Student: The target is a DUF393 domain-containing protein from Halomonadaceae.

Target sequence: MPHQNPRPDTSDTTDPQGASPRLRLVYDGECPMCRRYVRLQRIRRDVGELELIDGRAPGQARDELTAQGIDLDEGFALQVGERWYHGSDALHRMTLLGTRSGVFNRLMYRLFADQARTAQLYPWLRGCRNGLLRLLGKPPMDNLRR

Starting binder: DKEIVKKILKENKKELEKLKKEGKSKKTKKKAQKLLVRNIFVIFVLYEDDEEIMKEFSELVKDFLEFFKEIN

Predicted structure:
Amino acid sequence: MPHQNPRPDTSDTTDPQGASPRLRLVYDGECPMCRRYVRLQRIRRDVGELELIDGRAPGQARDELTAQGIDLDEGFALQVGERWYHGSDALHRMTLLGTRSGVFNRLMYRLFADQARTAQLYPWLRGCRNGLLRLLGKPPMDNLRR
Amino acid sequence: DKEIVKKILKENKKELEKLKKEGKSKKTKKKAQKLLVRNIFVIFVLYEDDEEIMKEFSELVKDFLEFFKEIN
Repeated sequence: MPHQNPRPDTSDTTDPQGASPRLRLVYDGECPMCRRYVRLQRIRRDVGELELIDGRAPGQARDELTAQGIDLDEGFALQVGERWYHGSDALHRMTLLGTRSGVFNRLMYRLFADQARTAQLYPWLRGCRNGLLRLLGKPPMDNLRR
Repeated sequence: DKEIVKKILKENKKELEKLKKEGKSKKTKKKAQKLLVRNIFVIFVLYEDDEEIMKEFSELVKDFLEFFKEIN
């Protein structure tokens, strides 16, 4: 009797060869600091192409983060493949994926390539973002609606 | 515009030197971190695209980081 080994499940047709990992950054499109950062921070070409998503607009990425309980007012979020990084971890990861070309990107590396230092500076940076939004009369993103 | 940013960076460098003289305490570290973030804010909001300004800021950041290493 031919052994009917279960065929290897070949129904997975979603792994295209040569595909770069998913790279999405969900940031605050009303924050001038955040807008300046996303304009000047560049990702190395061998990593892939970064998709920039304004977290104030409704969309799939915002819904995905909200379902995971990620508060976009506490920091932006970076997706690498299937994994999300948030806040200081996202800033640190963006820095590690970033190019070293140009003075801005080298400066970001100097500041944020150390995870502990990034975590120590991040609360102050968040405070600056919050104060700037208040001065500009912009409401919080409030994606968790708490 | 360029001159305003240069003036602010120069004043912040002077303030860092004053903090270095105050000693190596948690209070001084907190003041230096706040000052560093203020400099980051200035660059992100007020200035871009000037390599000389960014190099001066990068040197100031280096001074901050060396000072932080000296504090426990």

Tutor: Every structure and outcome here comes from computational prediction, and none from an experiment.

Student: In the first trial, how do you rate p.Leu36His as a change to the binder?

Tutor: Harmful, the prediction says. Leu36, in the binder's second helix, rests against target Leu111 and Leu121. Histidine gives no reliable pose, so its contacts are unknown, but a polar ring probably suits those greasy neighbours poorly. The starting design remains the running best.

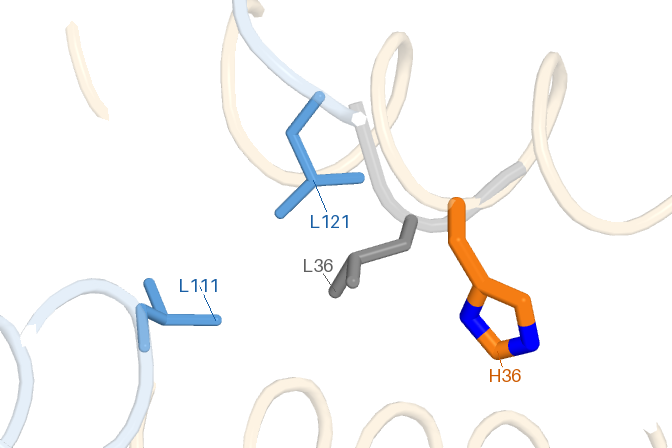
The p.Leu36His site, with the old side chain in gray, the new one in orange, and target Leu111 and Leu121 in blue. In every panel, a dashed line is a polar contact in that particular model; some don't hold up in repeat predictions, and the text doesn't count them.

Student: How does p.Ser58Leu affect the bound state?

Tutor: Its modelled stability is about the same. Ser58, in the binder's third helix, hydrogen-bonds to target Arg110, whereas leucine lies against target Arg106 and Leu107. The new packing may simply offset the lost bond. Serine stays.

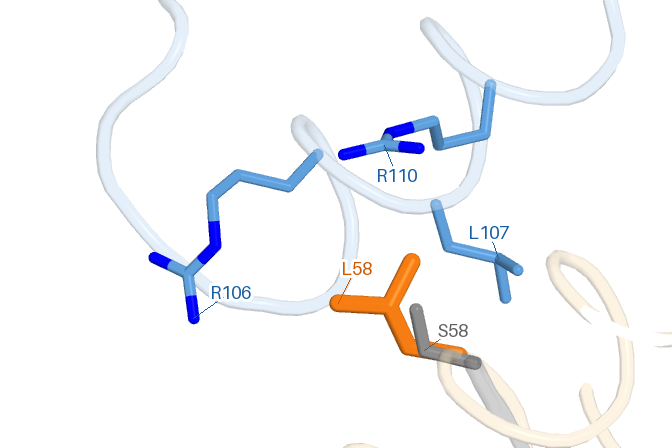
The p.Ser58Leu mutation beside target Arg106, Leu107 and Arg110.

Student: Does p.Phe41Met together with p.Lys62Glu enhance affinity over the running best?

Tutor: Yes, predicted affinity is enhanced. In the second helix, binder Phe41 touches target Cys128 and Leu132, and methionine keeps only Cys128. In the third, binder Lys62 hardly reaches target Arg110, while glutamate forms a salt bridge with it. Replacing a like charge with an opposite one plausibly helps, but neither mutation is tested alone. Both are carried forward.

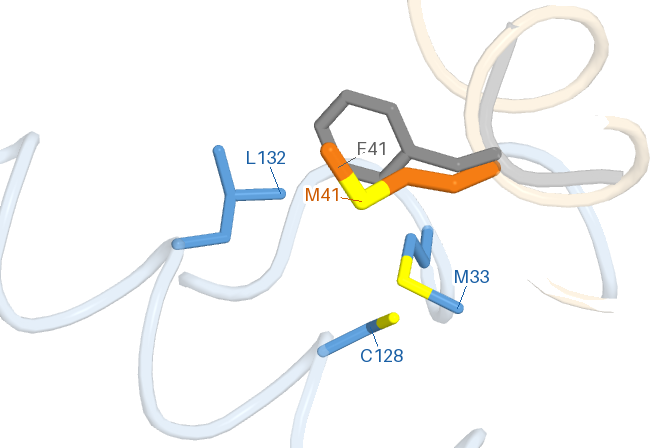
The p.Phe41Met mutation with target Met33, Cys128 and Leu132.

Student: Does p.Ser58Met reduce binding to the target?

Tutor: No, binding is expected to hold. Binder Ser58 now only grazes target Val103 and Leu107, and methionine settles against target Arg106 and Leu107. As with leucine, extra hydrophobic contact here brings no clear benefit, so it is not kept.

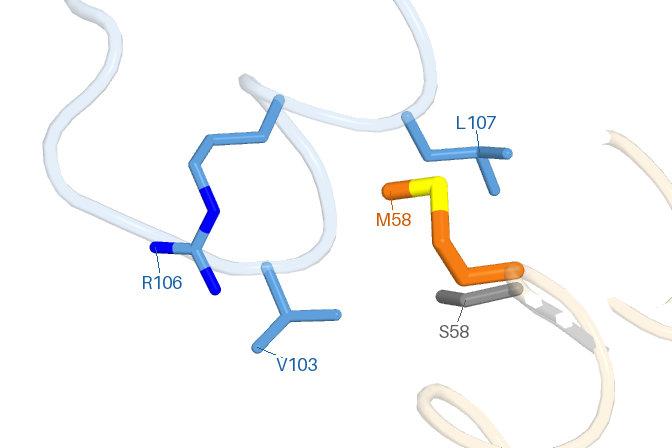
The p.Ser58Met mutation near target Val103, Arg106 and Leu107.

Student: How would you rate p.Tyr47Ile?

Tutor: Most likely harmful, by the prediction. Tyr47, in the loop between the binder's second and third helices, has a backbone hydrogen bond with target Arg36. Isoleucine loses it and scarcely meets the arginine. Its branching close to the backbone may alter the loop's shape. Tyrosine stays.

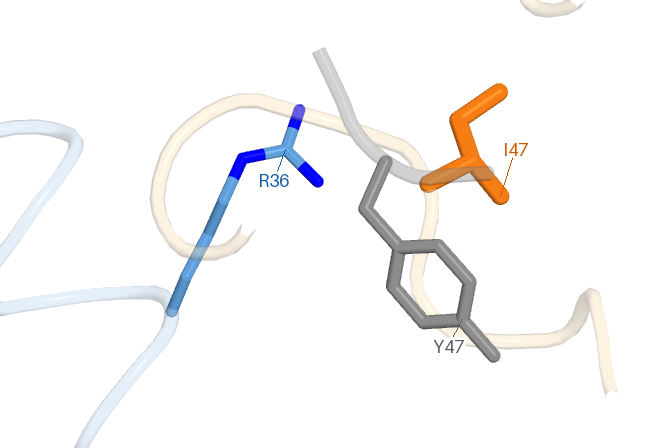
The p.Tyr47Ile mutation next to target Arg36.

Student: What do p.Glu48Asp and p.Leu65Phe together do to the bound state?

Tutor: They destabilise it in the model. Binder loop residue 48 only brushes target Arg36, whichever acid it is. Leu65, in the binder's third helix, lies along target Arg110 and Arg117. Phenylalanine keeps both and adds target Leu111, but binder Leu36 loses its own contact with that leucine. The ring may crowd the interface, though the two mutations' effects cannot be separated. Both are dropped.

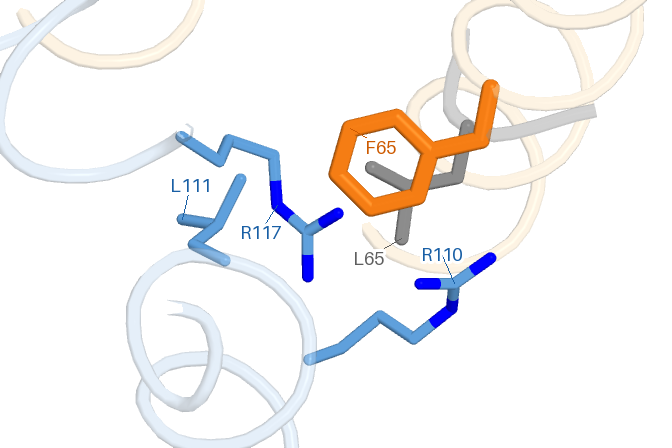
The p.Leu65Phe mutation among target Arg110, Leu111 and Arg117.

Student: Does the p.Leu65Trp variant show higher affinity than the running best?

Tutor: No, computed affinity is diminished. Tryptophan keeps target Arg117 but trades Arg110 for Leu121. Meanwhile binder Leu36, Val37 and Val61 lose their contacts with target Leu111, Leu121 and Leu107, respectively. This suggests that a bulky ring disturbs the surrounding packing, and leucine is retained.

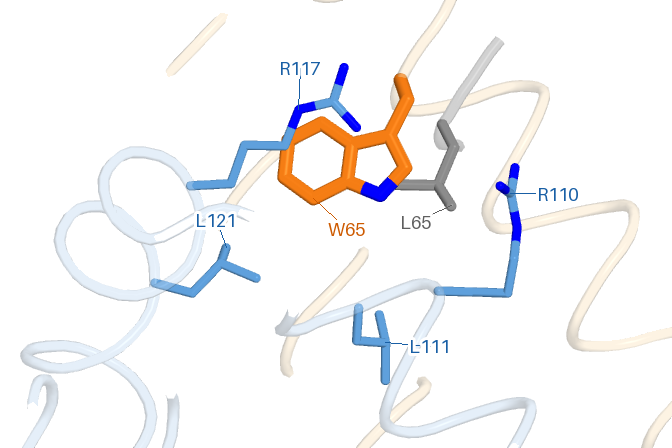
The p.Leu65Trp mutation with target Arg110, Leu111, Arg117 and Leu121.

Student: Does p.Tyr47His reduce binding?

Tutor: Yes, it reduces predicted binding. In place of tyrosine's backbone hydrogen bond to target Arg36, histidine both hydrogen-bonds to that arginine and leans on it. These contacts do not explain the decline. The running best is unchanged.

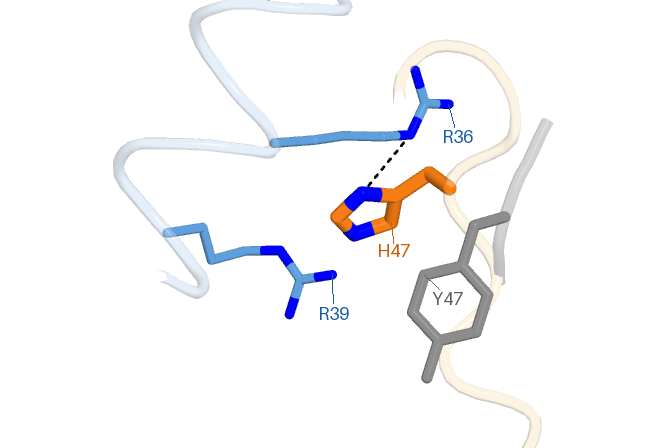
The p.Tyr47His mutation near target Arg36 and Arg39, with the old binder laid onto the new pose.

Student: How does p.Leu65Asp rate as a modification?

Tutor: Very harmful to modelled binding. Aspartate forms salt bridges with target Arg110 and Arg117, yet loses leucine's packing against Arg117, and binder Val37 parts from target Leu121. Arginine has a hydrocarbon stem as well as a charged tip, and covering those stems may matter more here than pairing charges. Leucine stays.

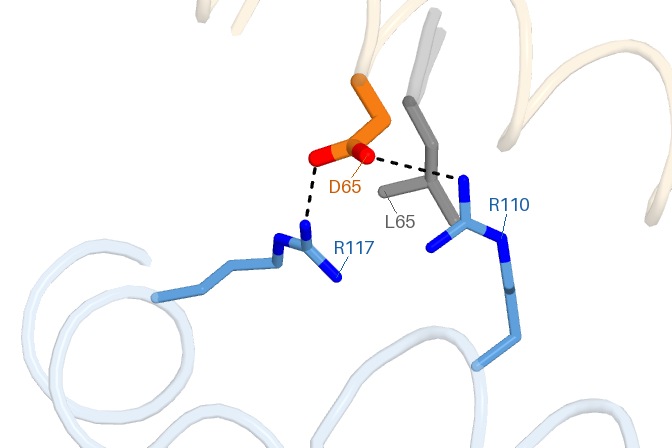
The p.Leu65Asp mutation beside target Arg110 and Arg117.

Student: How would you characterise the impact of p.Val45Ile on the bound state?

Tutor: The computed stability is essentially unaltered. Val45, at the end of the binder's second helix, skims target Met33, Arg36 and Leu132. Isoleucine reaches Leu132 properly and gains a backbone hydrogen bond to Arg36. The added contacts bring no evident advantage, and valine is kept.

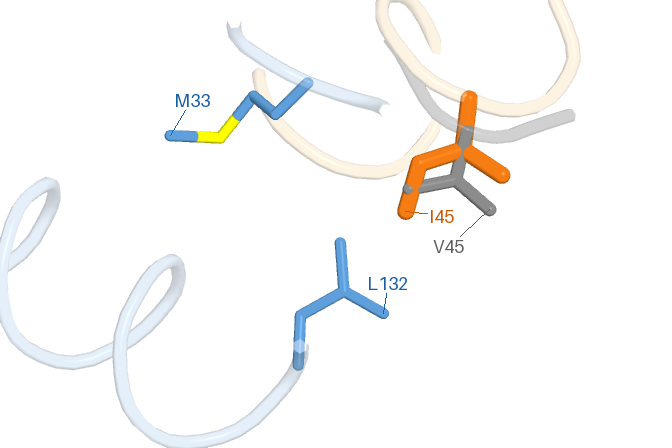
The p.Val45Ile mutation with target Met33 and Leu132.

Student: Is affinity enhanced with p.Phe44Leu?

Tutor: Yes, predicted affinity is greatly enhanced. Phe44, in the binder's second helix, sits against target Met33, Phe104 and Met108. Leucine keeps the first two, gives up Met108, and picks up target Arg36 and Tyr37. Binder Met41 also gains contact with target Met33. A smaller side chain that is still hydrophobic may let this end of the helix seat better. This becomes the running best.

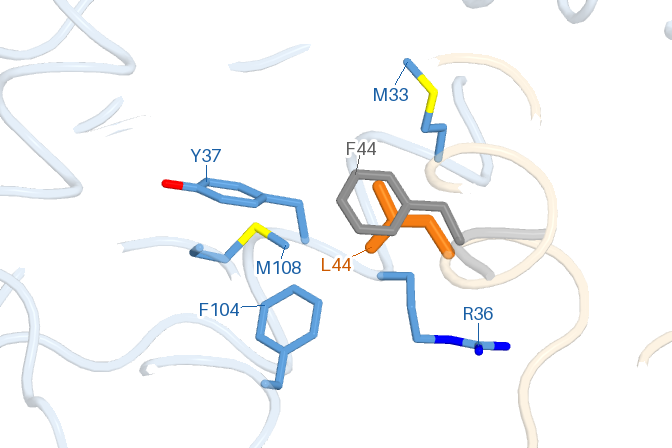
The p.Phe44Leu mutation among target Met33, Arg36, Tyr37, Phe104 and Met108.

Student: Does p.Tyr47Asp weaken binding?

Tutor: Yes, expected binding falls sharply. An acid might seem a natural partner for target Arg36, but aspartate makes little contact with it and loses the backbone hydrogen bond seen with tyrosine. Binder Leu44 also stops packing against that arginine. Since isoleucine and histidine fare worse too, tyrosine may support the loop in a way none of them can. It stays.

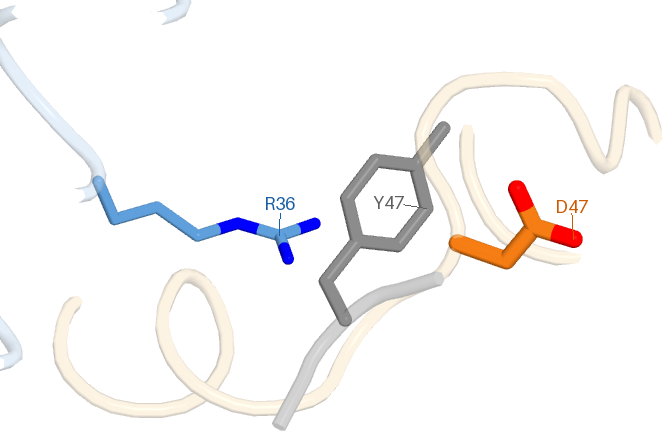
The p.Tyr47Asp mutation beside target Arg36.

Student: What is your rating of p.Lys30Ile?

Tutor: Neutral, going by the prediction. Lys30, in the binder's second helix, has only a glancing contact with target Trp124. Isoleucine rests on that ring, and binder Gln33 gains a hydrogen bond to it, while binder Ser58 loses contact with target Leu107. The changes may cancel out, and the mutation is not carried forward.

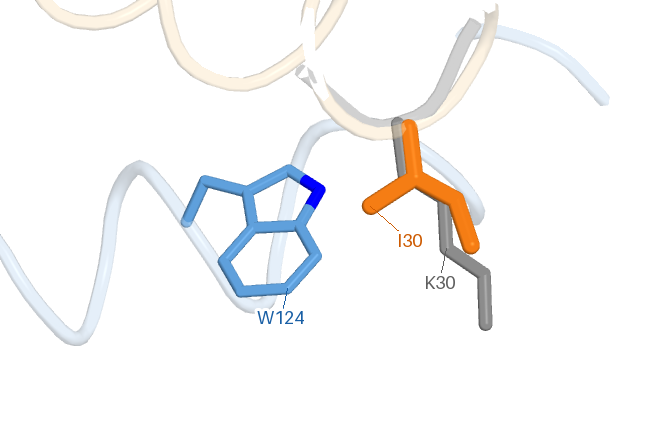
The p.Lys30Ile mutation next to target Trp124.

Student: What happens to the bound state with p.Val37Tyr?

Tutor: It is strongly destabilised in the model. Val37, in the binder's second helix, nestles among target Leu121, Trp124 and Leu125, and tyrosine keeps only Trp124. Further along, binder Leu44 loses its packing against the target's Arg36 and Tyr37. The large ring probably does not fit and shifts the helix. The running best stands.

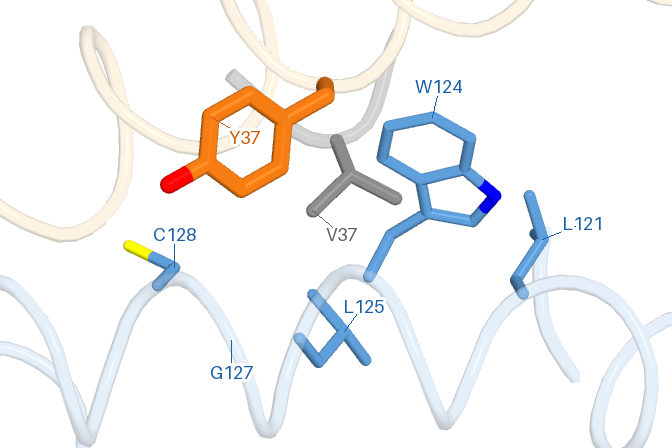
The p.Val37Tyr mutation with target Leu121, Trp124, Leu125, Gly127 and Cys128.

Student: Does p.Phe57Met improve on the affinity of the running best?

Tutor: No, modelled affinity is diminished. Phe57, in the binder's third helix, covers target Leu107, which methionine hardly touches. The broad, rigid ring seems to supply a surface that a flexible chain cannot, so phenylalanine remains.

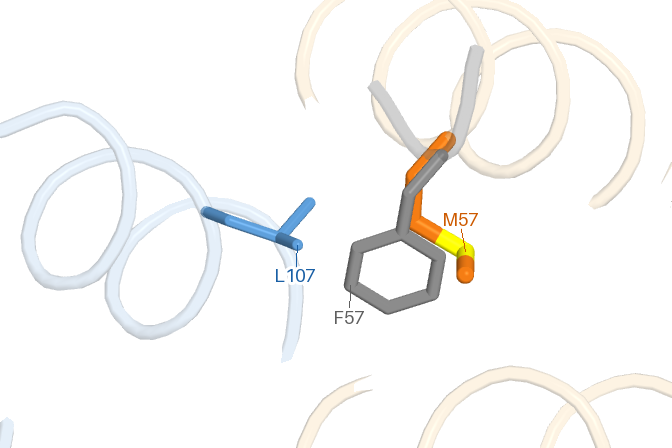
The p.Phe57Met mutation beside target Leu107.

Student: Does p.Val37Ala reduce binding to the target?

Tutor: No, it increases predicted binding. Alanine lets go of target Leu121 but keeps Trp124 and Leu125, and binder Ile40 regains contact with target Leu125. Taken with the tyrosine trial, this suggests a tight spot where a small side chain lets its neighbours settle in. Alanine joins the running best.

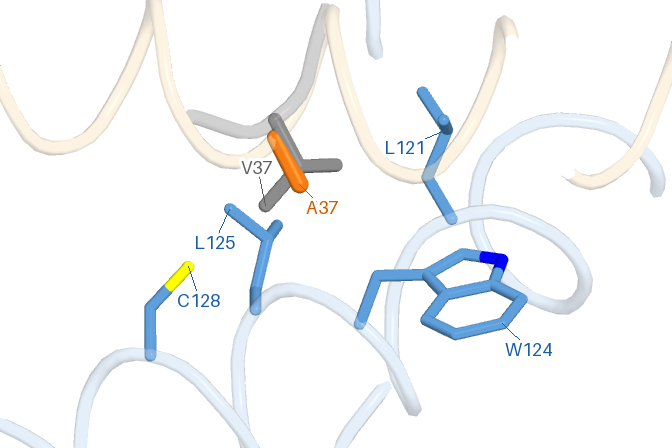
The p.Val37Ala mutation among target Leu121, Trp124, Leu125 and Cys128.

Student: How do you rate p.Ile4Leu combined with p.Glu62Ser?

Tutor: Most likely neutral, as computed. Position 4, in the binder's first helix, has no consistent target contact with either residue. Binder Glu62 lies against target Arg110 and forms a salt bridge with it. Serine offers a hydrogen bond instead, and binder Ser58 also bonds to that arginine, which may compensate. Neither mutation is kept.

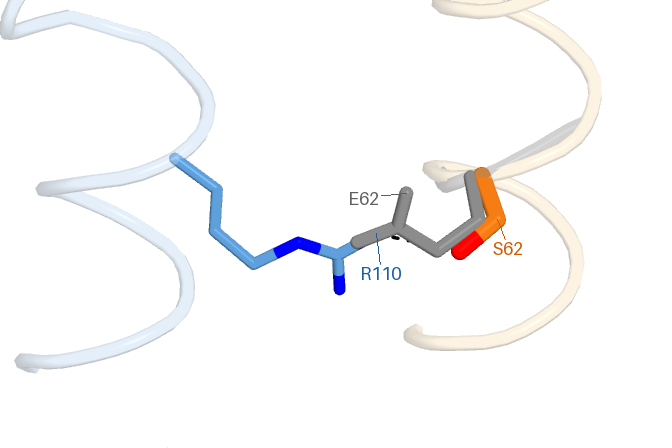
The p.Glu62Ser mutation next to target Arg110.

Student: How would you describe the effect of p.Leu44Trp on the bound state?

Tutor: It is predicted to be destabilising. Tryptophan keeps target Met33, Tyr37 and Phe104 and reaches Met108 and Phe112, but loses both the packing and the backbone hydrogen bond with target Arg36. Both aromatic residues tried here trail leucine, so fit beside Arg36 may matter more than reach. Leucine stays.

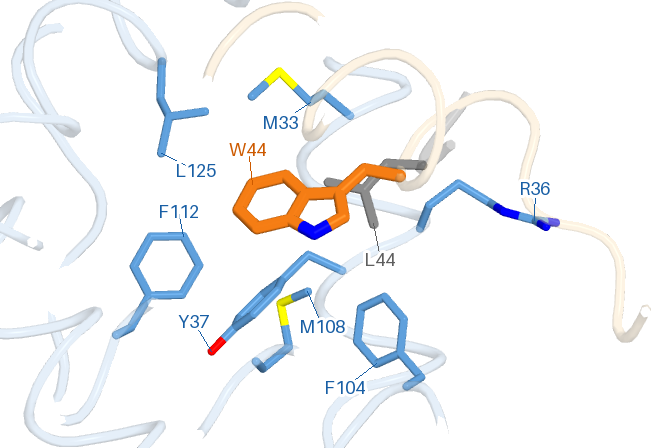
The p.Leu44Trp mutation with target Met33, Arg36, Tyr37, Phe104, Met108, Phe112 and Leu125.

Student: Which design is best overall?

Tutor: The one carrying p.Val37Ala, p.Phe41Met, p.Phe44Leu and p.Lys62Glu. Its predicted binding is far better than the starting design's, and its interface is modelled with confidence.

Final binder: DKEIVKKILKENKKELEKLKKEGKSKKTKKKAQKLLARNIMVILVLYEDDEEIMKEFSELVEDFLEFFKEIN

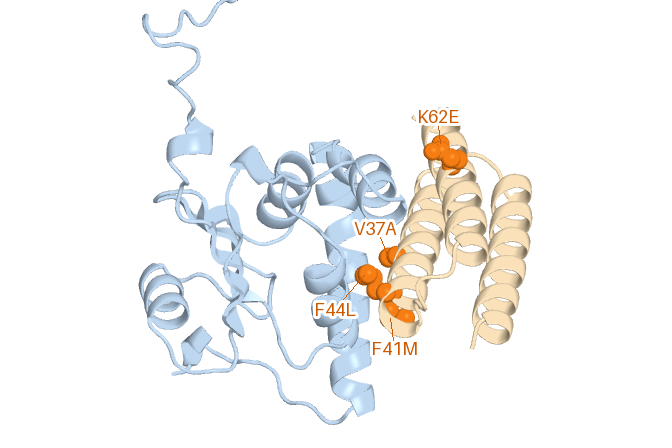
The whole final complex, with the target in pale blue, the binder in pale orange, and side chains that differ from the start as orange spheres.

Student: So what does this target want from a binder?

Tutor: The predictions favor a hydrophobic face of modestly sized side chains along the binder's second helix. That means leucine at 36 against target Leu111 and Leu121, alanine at 37 against target Trp124 and Leu125, and leucine at 44 among target Met33, Arg36, Tyr37 and Phe104. Binder Ile40 and Met41 fill in between them.

Beyond that helix, they favor tyrosine at 47 beside target Arg36, phenylalanine at 57 on target Leu107, and leucine at 65 along target Arg110 and Arg117. Glutamate at 62 pairs with target Arg110, although its benefit is seen only together with binder Met41, and a variant with serine there does about as well.

They argue against histidine at 36, aromatic bulk at 37, 44 or 65, methionine at 57, and every replacement tried at 47. Aspartate at 47 or 65 is especially costly, despite the nearby target arginines. Extra hydrophobic contact at 30, 45 or 58 changes little, so a side chain's fit appears to count for more than the number of residues it touches.